# Editing an antibody Fv against the SMARCD2 SWIB/MDM2 domain

The target is the SWIB/MDM2 domain of human SMARCD2, a subunit of the SWI/SNF chromatin-remodelling complex.

Target sequence: HQPPQYKLDPRLARLLGVHTQTRAAIMQALWLYIKHNQLQDGHEREYINCNRYFRQIFSCGRLRFSEIPMKLAGLLQH

Starting Fv: VH: QVQLVQSGAEVKKPGASVKVSCKASGYIFHIHDINWMRQAPGQGLEWMGWIDPHNGITKYADKFQGRVTFTLDTSISTAYMELSRLRSDDTAVYYCARADIILGMALAYWGQGTLVTVSS VL: DVVMTQSPLSLPVTLGQPASISCRSSQSLVDSFGINYLHWYLQKPGQSPQLLIYKASNRYSGVPDRFSGSGSGTDFTLKISRVEAEDVGVYYCMQNNHSPYTFGQGTKLEIK

The predicted pose of the binder on its target:
Amino acid sequence: HQPPQYKLDPRLARLLGVHTQTRAAIMQALWLYIKHNQLQDGHEREYINCNRYFRQIFSCGRLRFSEIPMKLAGLLQH
Amino acid sequence: QVQLVQSGAEVKKPGASVKVSCKASGYIFHIHDINWMRQAPGQGLEWMGWIDPHNGITKYADKFQGRVTFTLDTSISTAYMELSRLRSDDTAVYYCARADIILGMALAYWGQGTLVTVSS
Amino acid sequence: DVVMTQSPLSLPVTLGQPASISCRSSQSLVDSFGINYLHWYLQKPGQSPQLLIYKASNRYSGVPDRFSGSGSGTDFTLKISRVEAEDVGVYYCMQNNHSPYTFGQGTKLEIK
Repeated sequence: HQPPQYKLDPRLARLLGVHTQTRAAIMQALWLYIKHNQLQDGHEREYINCNRYFRQIFSCGRLRFSEIPMKLAGLLQH
Repeated sequence: QVQLVQSGAEVKKPGASVKVSCKASGYIFHIHDINWMRQAPGQGLEWMGWIDPHNGITKYADKFQGRVTFTLDTSISTAYMELSRLRSDDTAVYYCARADIILGMALAYWGQGTLVTVSS
Repeated sequence: DVVMTQSPLSLPVTLGQPASISCRSSQSLVDSFGINYLHWYLQKPGQSPQLLIYKASNRYSGVPDRFSGSGSGTDFTLKISRVEAEDVGVYYCMQNNHSPYTFGQGTKLEIK
């Protein structure tokens, strides 16, 4: 029995380099992108300072890591 | 499953240093900050600081600034805490814990603790 | 430093009865988005602390629903609706809104 796979919003798929994956794999790819691109705030550790791509995809300048599961749900298709 | 396994108990003399290891498994080591706490016998918990395993950036509680150093060996998913110029009031159980980035950096996974005893 | 004050420090409770623990902070723990950075931990005898409640009111995975958290700003409460034998230990509140992160003194819950 395998976990369900989701099709990503095209903008997010392009950014992460994947088109269809489990929710867990997509979450990990997002987290690694955030760390690699140094988007995590150096003081308020739960916050992400969005780059131009995240601003377009998530429609905000700043996110919390805890908001990502909910915002990601709107960018996935089963 | 996520696991943090710490090094064993240590007995030290005043003035020495101690280095405690914290080996992480079951997750991508670079994603979550590692926090260090201590607990003196019969006392409460005290936060010592955190390290970001992705870039090695640290934050130390002012009380420990200058005496504590956090380091990493990312090849074996291990964090280290070194405390120098030990005093008898540094006798405590030292804990590492993973701050969970989706839980408001709450400490969801803790190591088993390492007793450090400082006595002459 | 933010001072976290727990009340009571010792809490003897009859099995099956409710328990309530207060935590007060010397500075507000709510951020500009309304998130409270206050967490509750239980340390059972001889064990490492375990997370119970994160961000004031969210039960961590696997925590029984008899545990609940409430409060905002500087005043927070942990409630246990019916105390069980396995609830014995020391309860700590912890804030991570301000550096350094600080814990309350602990509340020792015992069955009387």

Binder residues carry H: for the heavy chain or L: for the light chain, and target residues have no prefix. Numbering is sequential along each chain. Every structure and binding outcome here comes from computation, and none has been measured.

The site has a hydrophobic part, with W31, L32 and F65 on helices, and a polar part running from the loop residues E44, R45 and E46 to Y47 and R64 on strands. In the starting design, heavy-chain isoleucines cover the hydrophobic part, heavy-chain aspartates pair with K35 and R45, and the light chain meets E46, Y47 and R64.

Each mutant is made from and compared with the incumbent, the best design so far, beginning with the starting Fv.

## H:I101→F

Where does the H:I101→F mutant land relative to the incumbent? Far below it in the predictions. The CDR-H3 isoleucine rests against W31 and F65, whereas the mutant has no reliably modelled binding mode. Phenylalanine is also hydrophobic, so the trouble may be the size and shape of its ring.

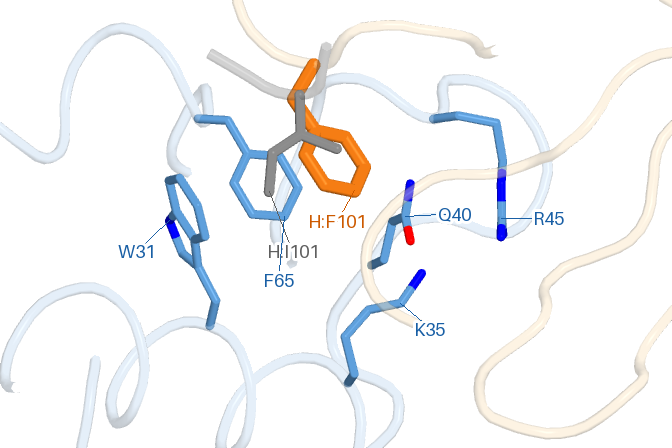
H:I101→F near W31, K35, R45 and F65, with the old side chain in gray, the new one in orange and target residues in blue. In every panel, a dashed line is a polar contact in that particular model; only those that persist from model to model count as bonds in the text.

## H:W50→Y

If H:W50→Y were the only difference from the incumbent, would binding remain the same? No, it is predicted to decrease sharply. In CDR-H2, the tryptophan lies against R45, and with tyrosine the complex becomes uncertain. A broad indole ring suits arginine's flat, charged end, and a smaller ring may cover it too poorly.

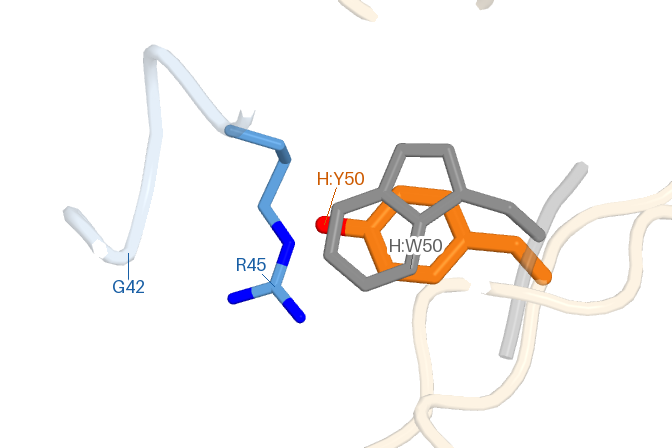
H:W50→Y beside G42 and R45.

## H:I102→L and L:F33→D

Were the binder to carry H:I102→L and L:F33→D, how would it fare? Far worse than the incumbent, by prediction. H:I102 in CDR-H3 contacts F65, and L:F33 in CDR-L1 contacts Y47. The mutant yields no dependable structure, and this pair alone cannot show which edit is responsible.

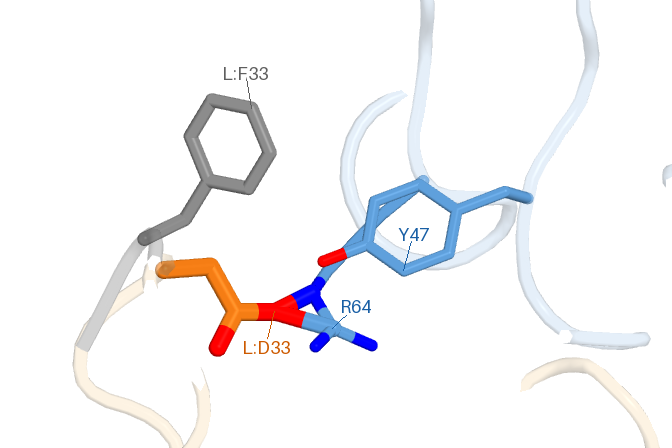
L:F33→D beside Y47 and R64.

## L:F33→D

Is the effect of L:F33→D alone on predicted affinity positive, negative, or null? Strongly negative. In the starting Fv, replacing the ring that lies against Y47 with a short acid is enough to leave the binder's placement unresolved. This version of the interface may depend on that aromatic contact.

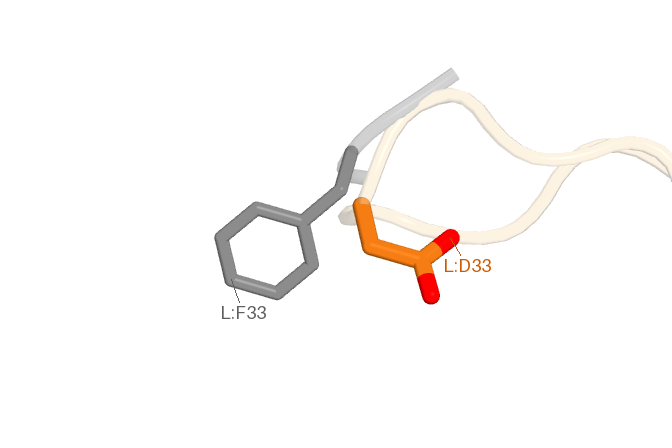
L:F33→D, with the old binder laid onto the new pose and no target residue close enough to draw.

## H:G104→Y

What does H:G104→Y do to affinity for the target? It is predicted to lower it greatly. This CDR-H3 glycine only grazes E46, yet the mutant gives no convincing complex. Glycine may matter because it takes little room or permits a backbone bend that other residues resist.

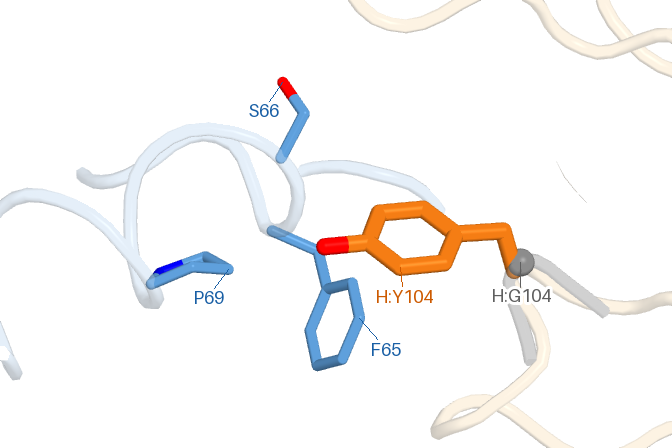
H:G104→Y near F65, S66 and P69, with the old binder laid onto the new pose.

## H:I101→V and H:G104→H

Could H:I101→V with H:G104→H give the binder a tighter hold? No, the predicted hold is much looser, and the new contacts cannot be trusted. Valine shortens the side chain that reaches W31 and F65, while histidine adds bulk near E46. Either could be costly.

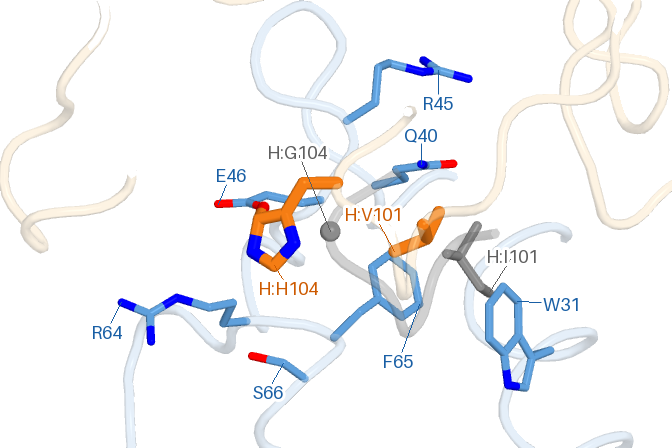
H:I101→V and H:G104→H among W31, R45, E46, R64 and F65.

## H:G104→H and L:F33→D

Where does the mutant with H:G104→H and L:F33→D land relative to the incumbent? Far below it, with no credible computed pose. It replaces both the glycine near E46 and the ring against Y47. Since L:F33→D alone already causes a large drop, this says little about the histidine.

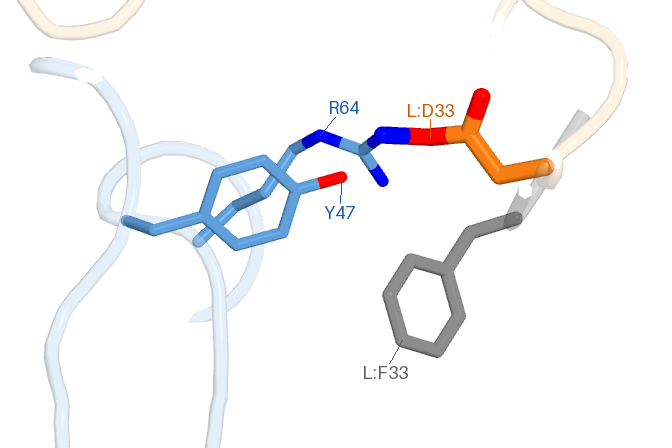
L:F33→D with Y47 and R64.

## H:I101→L and L:F33→D

If H:I101→L and L:F33→D were the only differences from the incumbent, would binding remain the same? No, it is expected to fall steeply. Leucine keeps isoleucine's size but branches differently, and the model is too uncertain to show whether it still fits W31 and F65. Again, the light-chain edit could account for the drop.

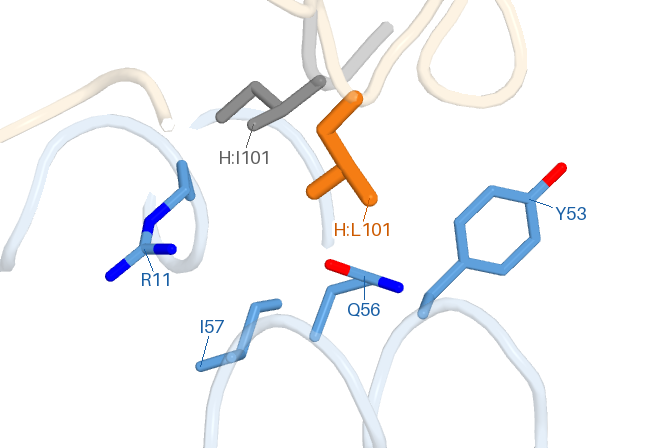
H:I101→L near R11, Y53, Q56 and I57, with the old binder laid onto the new pose.

## H:I102→L

Were the binder to carry H:I102→L alone, how would it fare? It is predicted to do better than the incumbent. The isoleucine contacts F65, while the leucine leans on W31, so its branching may suit this hydrophobic surface better. The gain comes even though L:K55 now sits near R64, another positive charge. H:I102→L is carried forward.

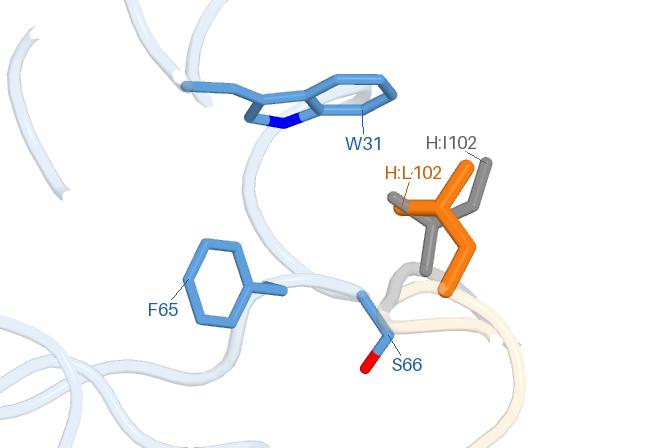
H:I102→L beside W31, F65 and S66.

## H:H54→Y

Is the effect of H:H54→Y on predicted affinity positive, negative, or null? About null. Both rings lie against K35 and H36 from CDR-H2. Histidine hydrogen-bonds to the K35 backbone and tyrosine to H36, plausibly an even trade. Elsewhere, R64 loses both its contact with L:I35 and its unfavorable closeness to L:K55. The incumbent keeps its histidine.

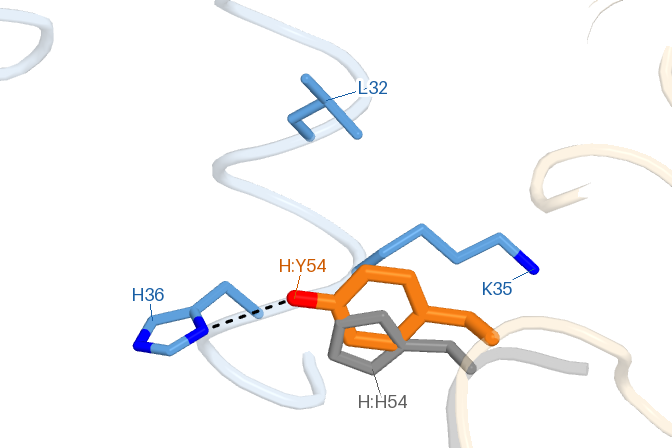
H:H54→Y beside L32, K35 and H36.

## H:W50→Q

What does H:W50→Q do to predicted affinity? It lowers it sharply. Glutamine offers R45 no ring, and no trustworthy complex emerges. Together with the tyrosine mutant, this suggests that R45 needs the large aromatic face of tryptophan.

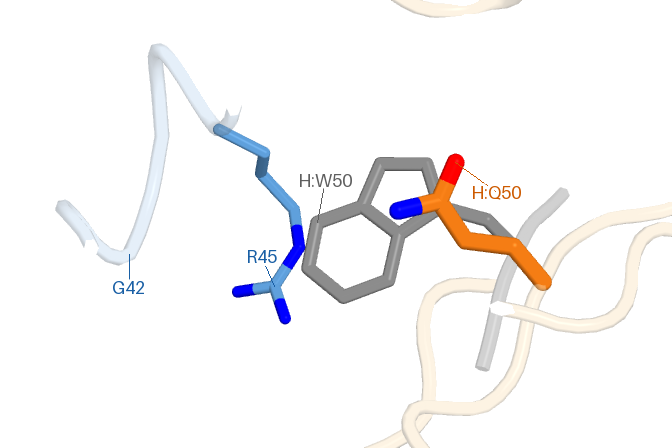
H:W50→Q beside G42 and R45.

## H:L102→A and L:Y37→F

Could H:L102→A with L:Y37→F give the binder a tighter hold? No, a much looser one is predicted, with the pose left in doubt. Alanine removes most of the side chain touching W31, and phenylalanine lacks the hydroxyl with which L:Y37, in CDR-L1, can hydrogen-bond to E46. The two effects are not separated here.

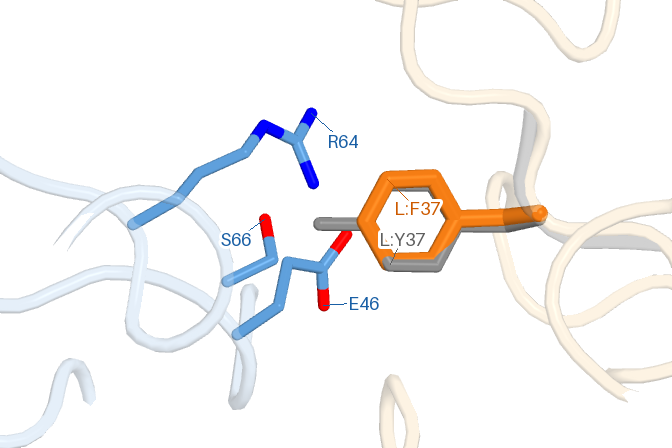
L:Y37→F near E46, R64 and S66, with the old binder laid onto the new pose.

## H:H30→E and L:N97→R

Where does the mutant with H:H30→E and L:N97→R land relative to the incumbent? Far above it in the predictions. In CDR-L3, the asparagine makes no lasting target contact, whereas the longer, positive arginine forms a salt bridge with E44. In CDR-H1, histidine and glutamate alike only brush K35. H:L102 also gains contact with P69, and L:K55 is no longer close to R64.

The salt bridge is the most visible explanation, but neither edit is tested alone. Both are carried forward.

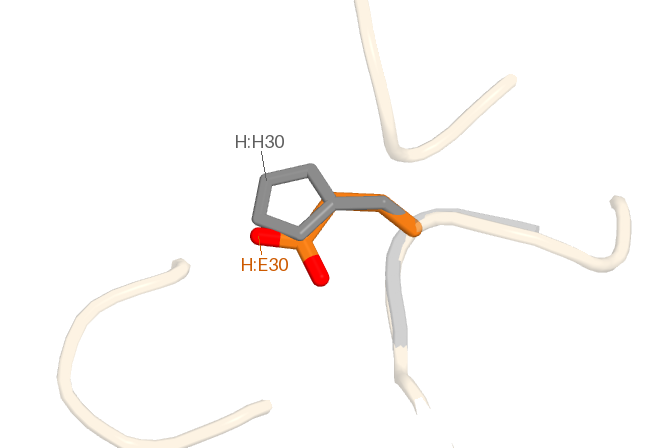
H:H30→E, with no target residue close enough to draw.

## H:I101→P and L:F33→D

If H:I101→P and L:F33→D were the only differences from the incumbent, would binding remain the same? No, it is predicted to decrease. Proline keeps the contacts with W31 and F65. Where L:F33 lies against Y47 and R64, aspartate hydrogen-bonds to the former and makes a salt bridge with the latter.

CDR-H1 gains contacts with W31, L32 and K35, while H:L102 loses P69. These changes do not readily explain the decline.

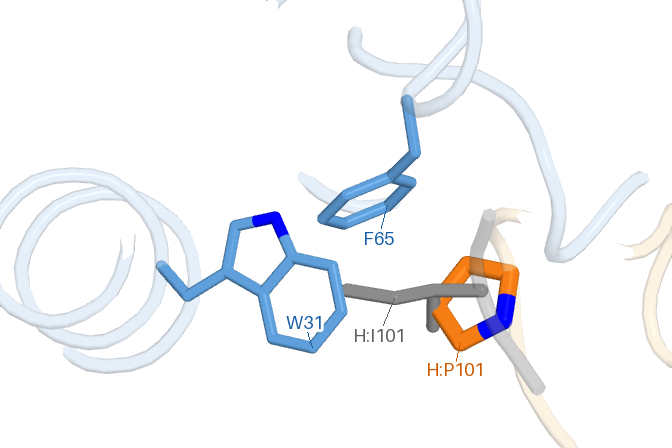
H:I101→P beside W31 and F65.

## L:F33→D

Were the current incumbent to carry just L:F33→D, how would it fare? Better, according to the prediction. Aspartate exchanges the ring's nonpolar contacts for a hydrogen bond to Y47 and a salt bridge with R64. These apparently outweigh the loss of the H:L102 contact with P69 and the approach of like charges, L:D31 to E44 and L:K55 to R64. The edit is carried forward.

The same edit is very damaging in the starting Fv. The edits kept since may steady the complex enough for aspartate to reach its partners. The comparison also points to H:I101→P as the liability in the preceding mutant, perhaps because proline constrains the loop.

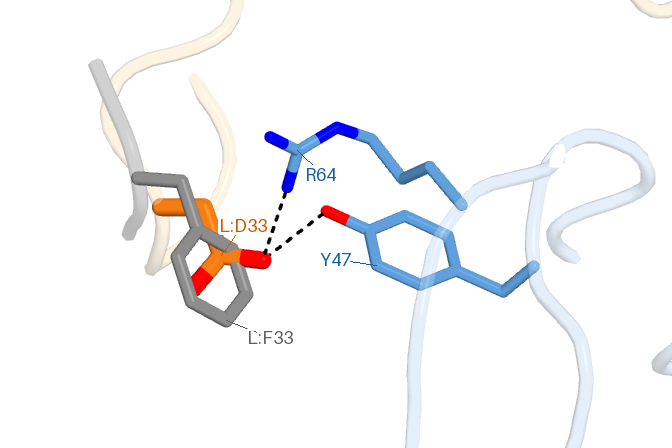
L:F33→D next to Y47 and R64.

## H:M105→W

Is the effect of H:M105→W on predicted affinity positive, negative, or null? Strongly negative. The flexible CDR-H3 methionine lies along R45 and E46, while the mutant cannot be placed with confidence. A bulky, rigid indole probably does not fit against this target loop.

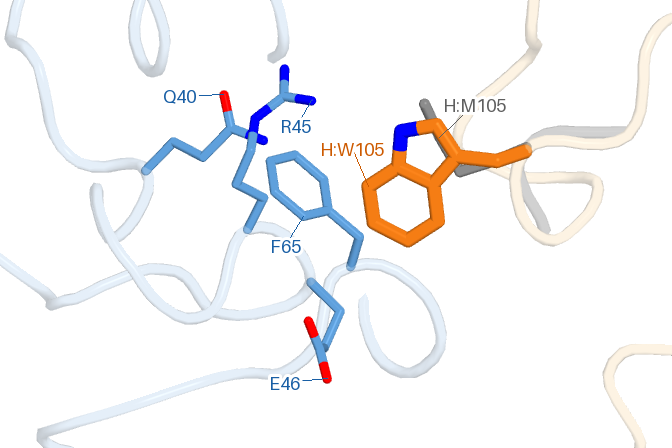
H:M105→W near Q40, R45, E46 and F65, with the old binder laid onto the new pose.

## L:Y37→V

What does L:Y37→V do to predicted affinity? It leaves it about unchanged. Tyrosine touches and hydrogen-bonds to E46, whereas valine makes no consistent contact. L:K55 also loses a hydrogen bond to S66, and L:D31 nears the like-charged E46. New packing of H:L102 against F65 and L:D31 against Y47 may compensate. The incumbent keeps its tyrosine.

This tolerance hints that alanine is the costly half of H:L102→A with L:Y37→F, although both the background and the substitution differ.

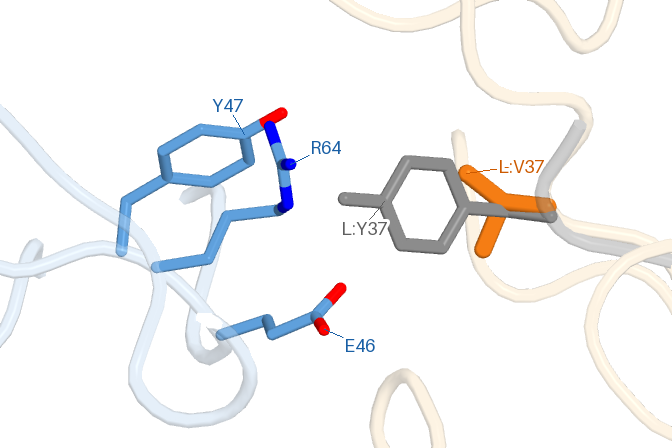
L:Y37→V beside E46, Y47 and R64.

## H:I31→N

Could H:I31→N give the binder a tighter hold? No, the computed hold is far looser. The CDR-H1 isoleucine covers W31 and L32, and the mutant has no well-defined pose. A polar amide is probably a poor partner for this hydrophobic helix face, and the edit is not kept.

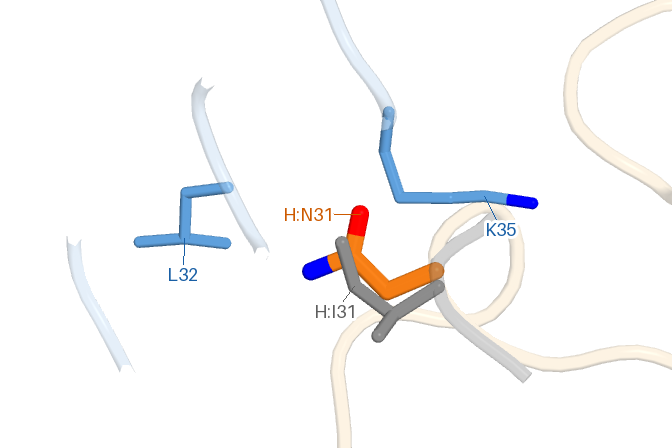
H:I31→N near L32 and K35, with the old binder laid onto the new pose.

## The resulting design

The best design overall carries H:H30→E, H:I102→L, L:F33→D and L:N97→R, and is predicted to bind far better than the starting Fv.

Final Fv: VH: QVQLVQSGAEVKKPGASVKVSCKASGYIFEIHDINWMRQAPGQGLEWMGWIDPHNGITKYADKFQGRVTFTLDTSISTAYMELSRLRSDDTAVYYCARADILLGMALAYWGQGTLVTVSS VL: DVVMTQSPLSLPVTLGQPASISCRSSQSLVDSDGINYLHWYLQKPGQSPQLLIYKASNRYSGVPDRFSGSGSGTDFTLKISRVEAEDVGVYYCMQNRHSPYTFGQGTKLEIK

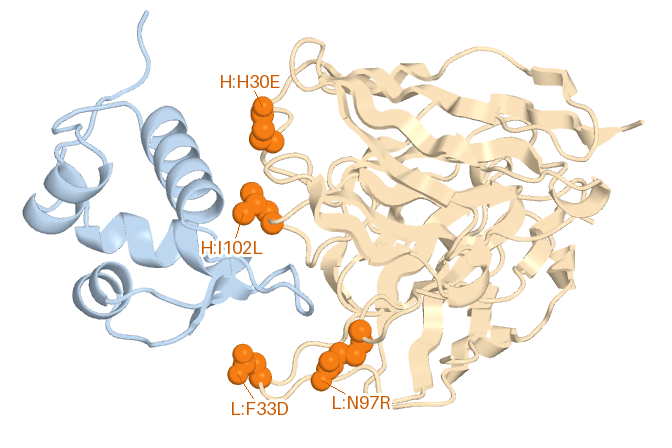
The whole final complex, with the target in pale blue, the binder in pale orange and side chains that differ from the start as orange spheres.

## What this target wants from a binder

Over W31, L32 and F65, the predictions favor branched aliphatic side chains: H:I31, H:I101 and H:L102. Around R45, they favor the broad ring of H:W50 and the flexible H:M105. The acids H:D33 and H:D52 also pair with R45, though no mutant tests them.

On the polar side, they favor complementary charges, with L:R97 facing E44 and L:D33 facing R64 and Y47. The arginine is tested only alongside H:E30, and the aspartate helps only with the other retained edits in place. There is some freedom at H:H54, which accepts tyrosine, and at L:Y37, which accepts valine.

The predictions argue against large rings in place of H:I101, H:G104 or H:M105, proline in place of H:I101, a smaller residue in place of H:W50, and a polar one in place of H:I31.